Scientist: The site has a phenylalanine tucked beside a proline at the end of a helix, on an antibiotic biosynthesis monooxygenase from Actinomycetes.

The target is: MKSRPSGDRLDAMSVSGVPPRDSGVVEVARFEVRPGSEDDFAAAYRLVRHELVTTPGCRSVRMTRGVESPSRFVLLVDWDSLEAHTETFRGSDRFTRWRAALSPFFAGDPSVEHVVAIADRPEPAAPGSSA

The starting minibinder is: NEEEYEELLEEFRRILRAWIKALASSDLPELQPDFKAFLELLRIIFKEAGFPEEGEEVVEEFKKEFEKALEKARKKRKQ

In silico complex, binder last:
């Protein structure tokens, strides 16, 4: 009864490196903030984050502050799709108000890029964890 | 509630001060459309917090303050 090399099915599904239905991306936005304005920038972010997090297609939002470069902030946003960010959010009044709250603190233009998770190797199942 | 109003006003004043500082160091024409959006954000948040009339008064006060700062910045750049 050894016709089950089925463990290879996980590898077949991960051939593309992305689950078939999930077109999710992570936005990575980097902000250079004028030195001395970092706390005020963080407060402005908290004031306006609702515009971003309630955007259709936004899964999660995390703003972070650099340890090595404390005037540099990195925003990490999980989106349902690239278009949820680039069309739904950026093409909306939400984006205009978001930028208006944050842009006066910029020391330079923000940089924005998108990344996708690469496939991880499946972990061996523990004997008692899955039936 | 009055404490909530004052906290909200102070948060928006911090952003206004950042706008005014940006006028001193930036290309002024590119900032004006975003300032209108800032005033709209202020109006929306004050209304949702229960201060619609006060929010309109703050919008007018901020608009006047920004216009004064903008005129001052324009004079400096034209030298």
């Amino acid at each position: 009864m050894k016709s089950r090399p089925s463990g290879d099915r996980l590898d077949a599904m991960s051939v593309s490196g992305v689950p078939p239905r999930d077109s999710g991306v992570v936005e990575v936005a980097r902000f250079e903030v004028r030195p001395g304005s970092e706390d005020d920038f963080a407060a402005a972010y908290r004031l306006v984050r609702h515009e971003l997090v309630t955007t259709p297609g936004c899964r999660s939002v995390r703003m972070t502050r650099g340890v090595e470069s404390p005037s540099r902030f990195v925003l990490l946003v999980d989106w349902d799709s690239l278009e949820a960010h680039t069309e739904t959010f950026r093409g909306s009044d939400r984006f205009t108000r978001w930028r208006a709250a944050l842009s006066p603190f910029f020391a330079g233009d923000p940089s924005v890029e998108h990344v996708v998770a690469i496939a991880d190797r499946p972990e061996p199942a523990a004997p008692g964890s899955s039936a | 509630n009055e404490e909530e109003y004052e906290e909200l006003l102070e948060e928006f004043r911090r952003i206004l001060r950042a706008w005014i500082k940006a006028l001193a160091s930036s290309d002024l024409p590119e900032l004006q459309p975003d300032f209108k959006a800032f005033l709209e954000l202020l109006r929306i948040i004050f209304k949702e917090a229960g201060f619609p009339e006060e929010g309109e008064e703050v919008v007018e006060e901020f608009k006047k303050e920004f216009e004064k700062a903008l005129e001052k910045a324009r004079k400096k750049r034209k030298q």

How do they meet?

Colleague: The binder's first helix lays I15, A18 and W19 against a nonpolar patch formed by target A44, A100, A101, P104 and that phenylalanine, F105. Its second helix reaches target T96, R97 and R99, and both helices touch target L47. All structures and effects on binding here are computed judgments of a modelled interface, with nothing measured. Each round makes replacements in the parent, the best design so far.

Scientist: What does A22V+D34E+L41M do?

Colleague: It is expected to hurt badly. On the first helix, V22 presses closer to target P104 than alanine does. On the second, E34 keeps the salt bridge to target R99 and adds a hydrogen bond to S103, while M41 trades target E51 for A101. These contacts don't explain the loss.

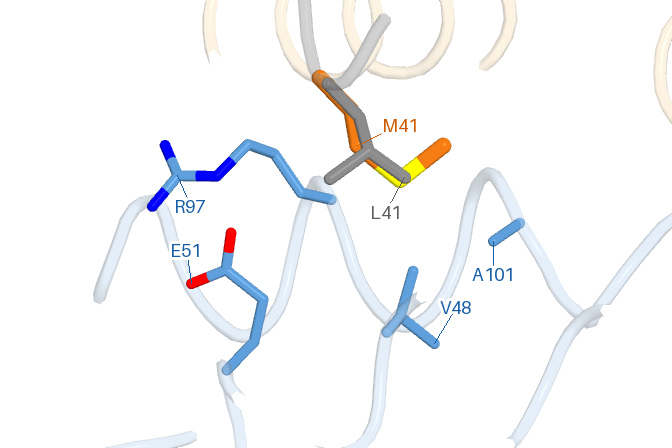
L41M near target V48, E51, R97 and A101, with the old side chain gray, the new one orange and target residues blue. Here and below, any dashes link polar atoms that lie close in one sampled model; the text goes by what most predictions agree on, which may be fewer bonds.

Scientist: How about F12M+A18G+A37T?

Colleague: That is also expected to hurt a lot. M12 still meets target L47, and T37 extends alanine's contact with target T96 to R97 and A100. But G18 only grazes target P104 and F105, and binder L41 and I44 lose their contacts with target E51 and R97, respectively. Glycine removes a well-placed methyl group and loosens helices, so it is a plausible contributor.

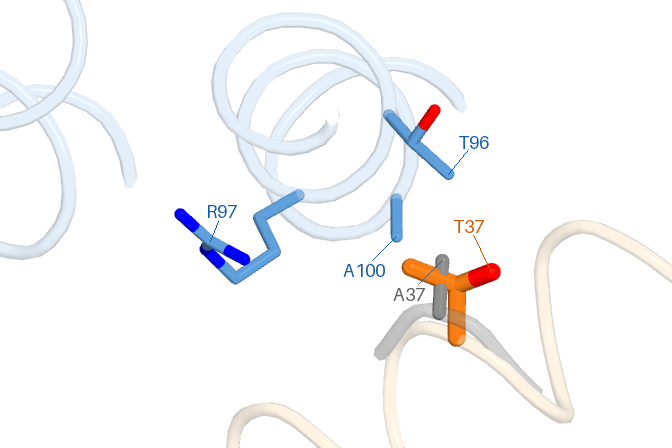
A37T beside target T96, R97 and A100.

Scientist: And R14Y+E40K+I45S?

Colleague: Those are expected to hurt severely. Y14, on the first helix, lies against target D40 as arginine does, but offers that acid no positive charge. On the second helix, binder K40 loses glutamate's faint contact with target R97, and the small, polar S45 lets go of target L47. Both charge and nonpolar packing may suffer.

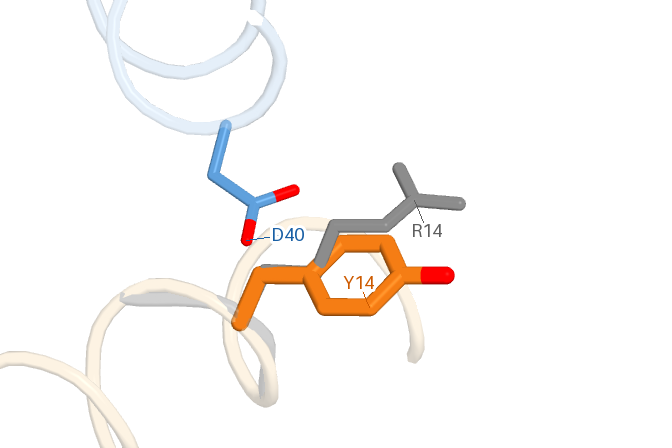
R14Y beside target D40.

Scientist: What happens with I15Q+D34Q?

Colleague: The pair is expected to hurt greatly, and the binder can no longer be placed reliably. In the parent, I15 nestles among target A44, A101 and F105, while D34 pairs with target R99. Glutamine would put a polar amide into the oily patch and remove the charge facing the arginine. Either could be responsible.

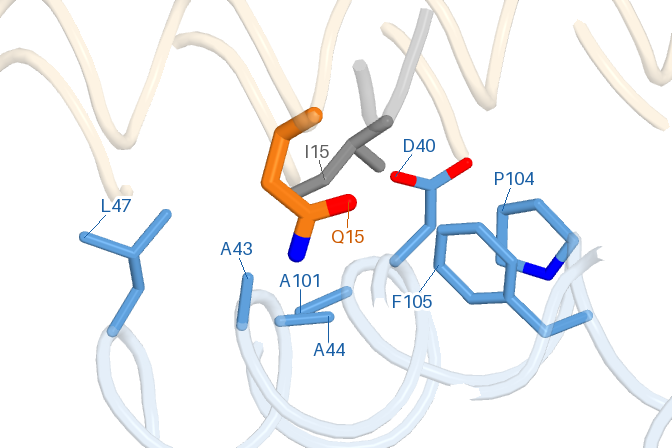
I15Q amid target D40, A43, A44, L47, A101, P104 and F105.

Scientist: What about D34F+A37V+I44A, all on the second helix?

Colleague: They are expected to hurt heavily, leaving the binding geometry uncertain. Phenylalanine cannot form aspartate's salt bridge with target R99, valine adds bulk beside T96, and alanine shortens the side chain resting on R97. Losing the acid is a possible cause, though it isn't isolated.

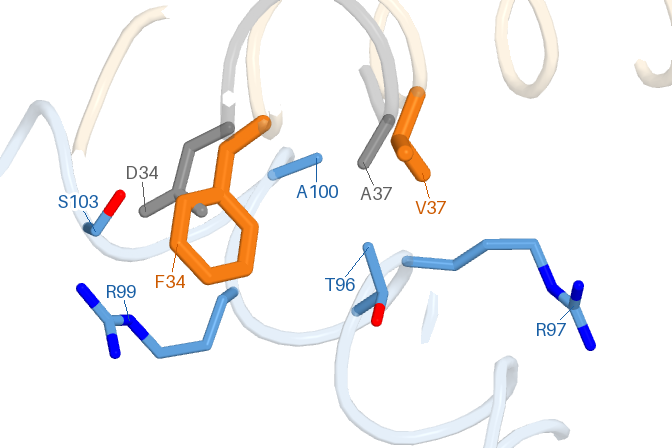
A37V and D34F near target T96, R97, R99, A100 and S103.

Scientist: How does I15N+A18P+A37V fare?

Colleague: It is expected to hurt sharply, and no dependable arrangement emerges. Asparagine brings polarity to isoleucine's nonpolar seat. Proline, lacking a backbone amide hydrogen, probably distorts the first helix where it crosses target P104 and F105. With those changes present, little can be said about the valine.

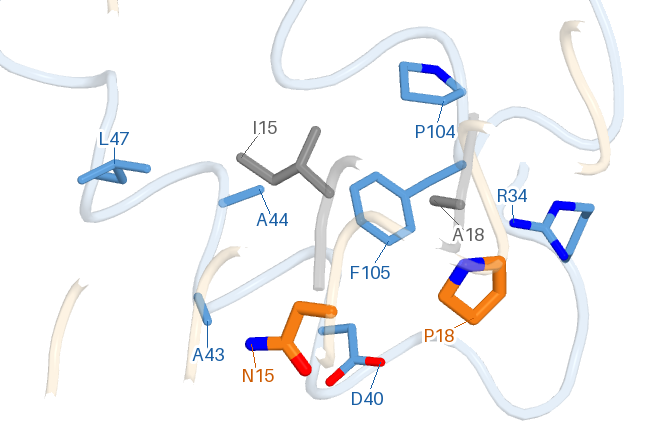
I15N and A18P laid onto the parent's pose, near target R34, D40, A44, P104 and F105.

Scientist: And A18L+D34E+I44L?

Colleague: This set is expected to hurt a great deal, with the complex again poorly defined. Binder A18 sits close against target P104 and F105, so leucine may not fit. The other replacements preserve their chemistry but alter the reach toward target R99 and the shape against R97.

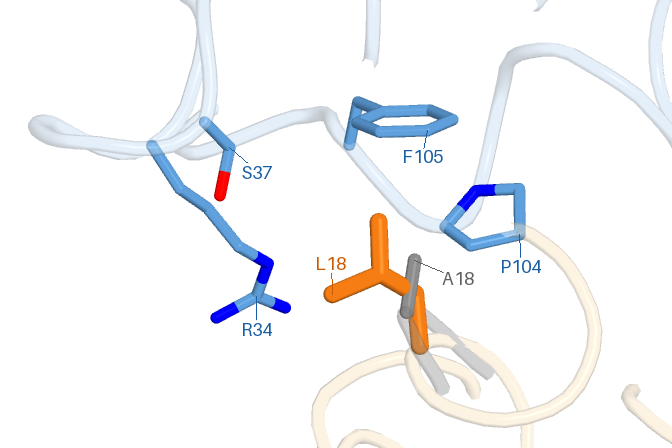
A18L near target R34, S37, P104 and F105.

Scientist: What comes of A37W+L41M?

Colleague: They are expected to hurt markedly. Despite its large ring, W37 contacts only target T96, just as alanine does. M41 again keeps target V48 and R97 while exchanging E51 for A101. Methionine here has now appeared in two poor variants, but never alone, and the contacts offer no clear cause.

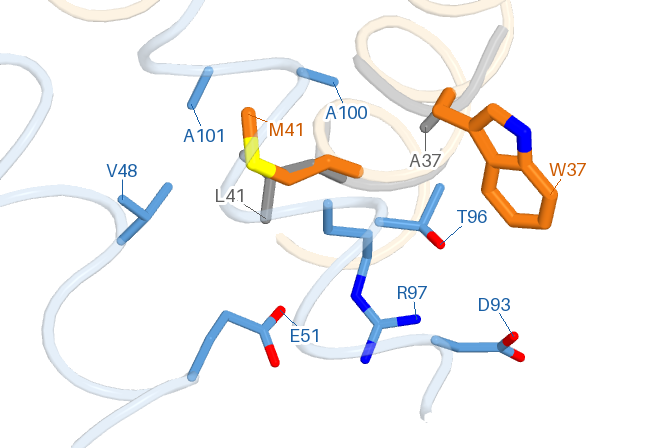
L41M and A37W near target V48, E51, T96, R97 and A101.

Scientist: What about L8I+E11P+F12W, early in the first helix?

Colleague: That is expected to hurt, though more moderately. P11 and W12 both keep contact with target L47, but I8 loses leucine's light touch on it. Binder L41 also slips from target E51, and binder I44 from target R97. A proline within the helix or the larger ring might shift how the helices sit.

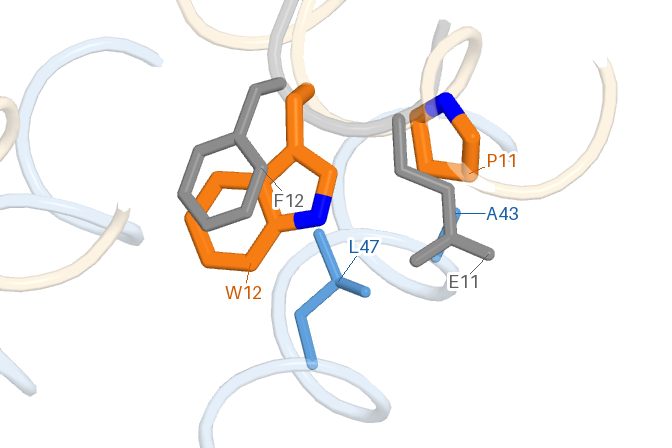
E11P and F12W beside target A43 and L47.

Scientist: And W19Y+S25T, farther along that helix?

Colleague: The pair is expected to help, and it becomes the parent. Tyrosine preserves tryptophan's hydrogen bond to the backbone of target A100 and its contact with P104, though it no longer packs against A100. Like serine before it, T25 makes no lasting target contact. Elsewhere, binder D34 gains a hydrogen bond to target S103, while binder E11 and L41 ease away from target L47 and E51. The smaller ring may let the binder settle differently, but the credit belongs to the pair.

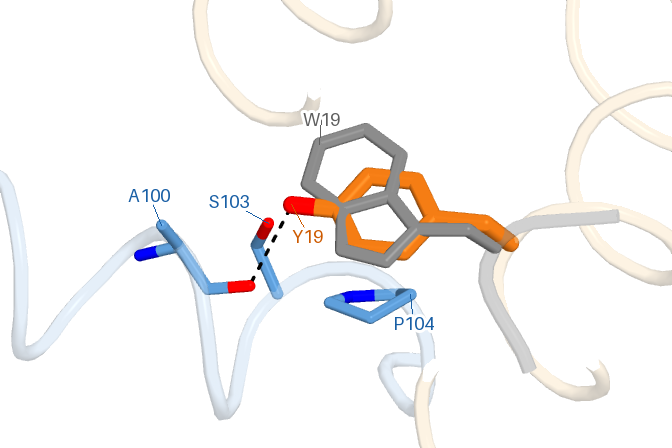
W19Y near target A100, S103 and P104.

Scientist: What does I15L+A22M+A37R do to that parent?

Colleague: It is expected to hurt badly, and the binder has no trustworthy placement. Leucine is nonpolar but branches differently from isoleucine, which could matter against target A44, A101 and F105. Methionine and arginine replace alanines that only brush the target, near P104 and T96 respectively. The arginine also brings positive charge toward target R97 and R99.

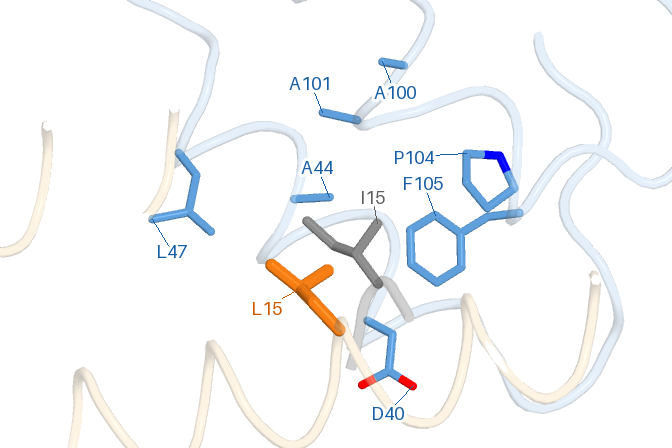
I15L amid target D40, A44, L47, A101, P104 and F105.

Scientist: How about E11V+K21R+A37V?

Colleague: These are expected to help, and all carry forward. Where glutamate only skims target L47, V11 makes nonpolar contact with both A43 and L47. R21 turns lysine's fleeting contacts into packing against target R34 and a hydrogen bond to target S37. Binder V37 fits more closely against target T96, R97 and A100, and binder R17 gains a salt bridge to target D40. So this valine is acceptable here, despite appearing in earlier poor variants.

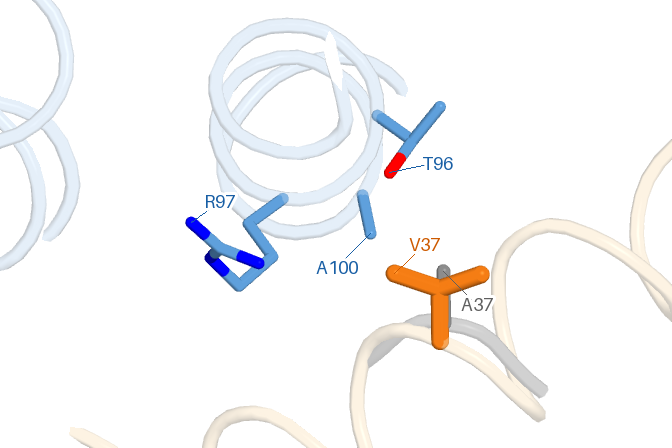
A37V against target T96, R97 and A100.

Scientist: What about L41Y+I44Y?

Colleague: They are expected to make little difference, so the parent stays. Binder L41 by now rests only on target R97, whereas Y41 also spans L47, V48 and E51. However, binder Y44 loses isoleucine's slight contact with target R97, and binder I45 leaves target L47. Gains and losses may cancel.

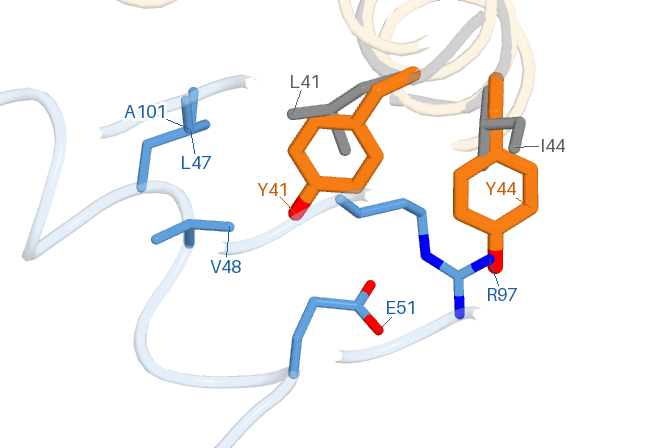
L41Y and I44Y near target L47, V48, E51, R97 and A101.

Scientist: And R17V+Y19F+R21I?

Colleague: That combination is expected to hurt severely, with no reliable docking. Each replacement strips a polar group from the first helix. Valine cannot pair with target D40, phenylalanine lacks the hydroxyl for the target A100 backbone, and isoleucine cannot hydrogen bond to target S37. Together those bonds probably help orient the helix.

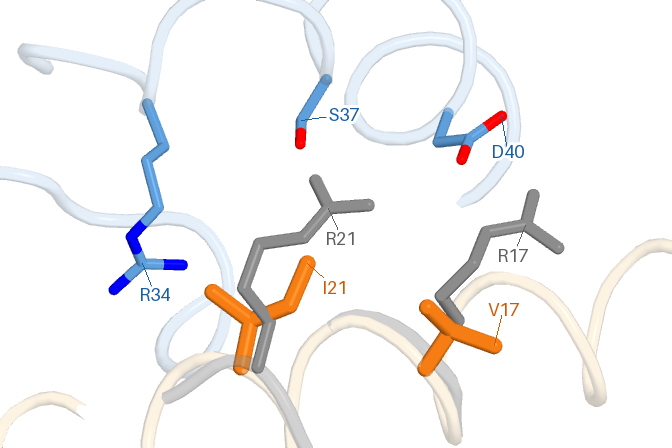
R21I and R17V laid onto the parent's pose, near target R34, S37 and D40.

Scientist: What does S26E+K78A do?

Colleague: It is expected to leave binding about the same, and is not kept. In the loop after the first helix, E26 just brushes target R34 and F106, where serine has no persistent contact. Position 78, on the third helix, stays clear of the target with either side chain.

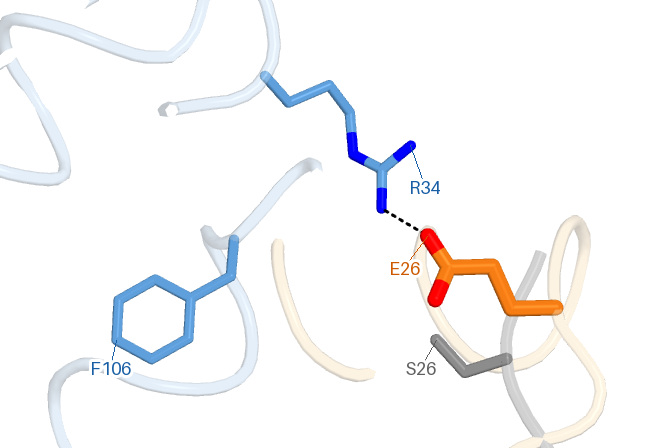
S26E near target R34 and F106.

Scientist: And V37D+F46L?

Colleague: That is expected neither to help nor to hurt appreciably, so the parent stands. Binder D37 keeps target T96 and swaps valine's packing against R97 and A100 for a salt bridge to R99, perhaps an even trade. Binder position 46, also on the second helix, stays out of the interface.

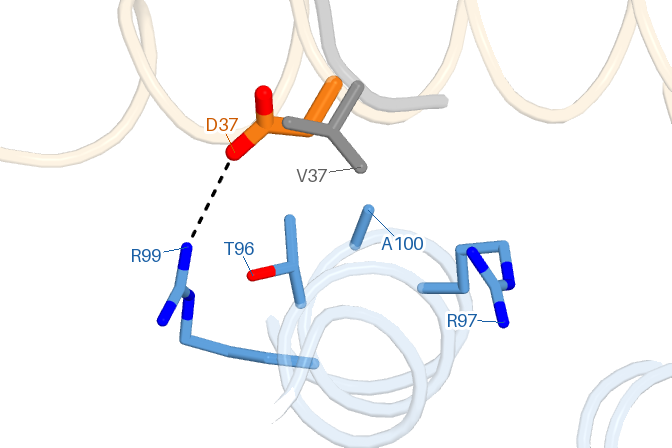
V37D near target T96, R97, R99 and A100.

Scientist: How does P33A+V37D+L41Y fare?

Colleague: It is expected to help, and becomes the parent. Binder D37 again pairs with target R99, and Y41 extends leucine's contact with target R97 to L47 and V48. Binder S26 gains a hydrogen bond to target R34, while binder I45 leaves target L47. Position 33 makes no lasting target contact either way, though alanine may change how the second helix begins. The aspartate and tyrosine each appear in neutral rounds with other partners, so the gain could come from combining them, from the alanine, or both.

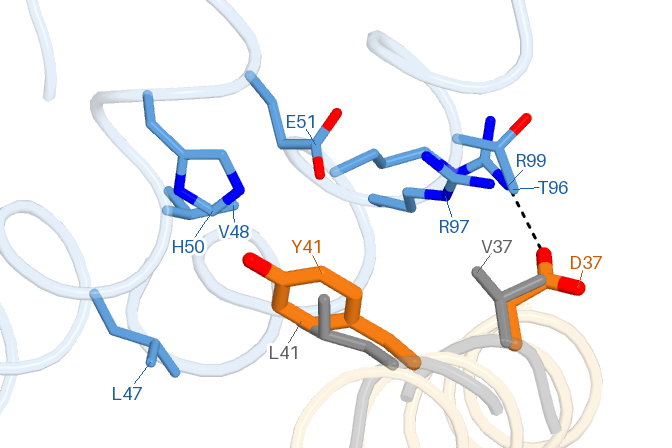
L41Y and V37D near target L47, V48, T96, R97 and R99.

Scientist: What about R14K+S26A+F38K?

Colleague: These are expected to hurt greatly, and the complex becomes uncertain. Binder R14 now forms a salt bridge with target D40, and lysine keeps the charge but lacks arginine's broad bonding group. Alanine removes the hydroxyl that bonds to target R34. K38 replaces a second-helix ring that only grazes target A100 but may support the binder's own fold.

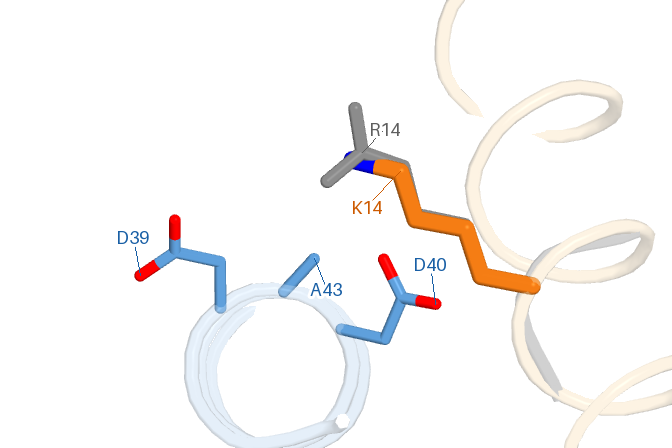
R14K laid onto the parent's pose, near target D39, D40 and A43.

Scientist: Which design comes out best overall?

Colleague: The one carrying E11V+W19Y+K21R+S25T+P33A+A37D+L41Y. It is predicted to bind far better than the start, with a confidently modelled interface.

Its sequence is: NEEEYEELLEVFRRILRAYIRALATSDLPELQADFKDFLEYLRIIFKEAGFPEEGEEVVEEFKKEFEKALEKARKKRKQ

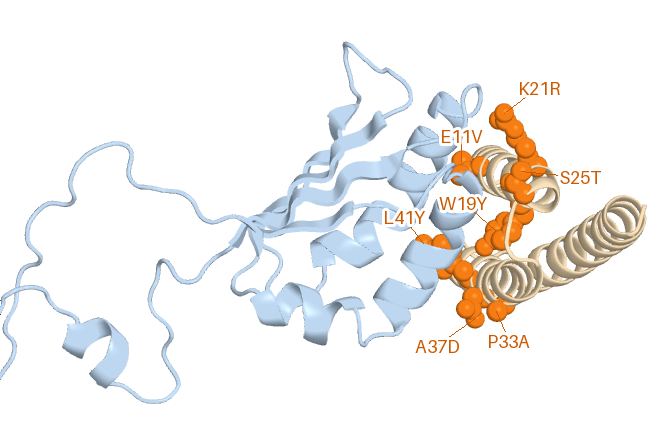
The final complex, with the target pale blue, the binder pale orange and side chains that differ from the start as orange spheres.

Scientist: So what does this target want from a binder?

Colleague: The predictions favor a closely fitted nonpolar center, with binder I15 against target A44, A101 and F105, and a small A18 against target P104 and F105. Beside them, binder position 19 suits an aromatic side chain that can hydrogen bond to the target A100 backbone. Target L47 takes nonpolar contact from binder V11, F12 and Y41, whose ring also reaches target V48 and R97.

Around that center, they favor complementary polar groups. Binder R14 and R17 pair with target D40, while binder D34 and D37 pair with target R99, the former also bonding to target S103. At the target's loop, binder R21 bonds to target S37 and the P35 backbone, and the hydroxyl-bearing binder T25 and S26 bond to target R34.

They disfavor variants that make binder position 15 polar, replace A18, put proline within the first helix, place tryptophan or arginine at binder position 37, or strip away those polar partners. Every replacement comes with others, so these are predicted preferences of combinations, and extra contacts alone do not guarantee a gain.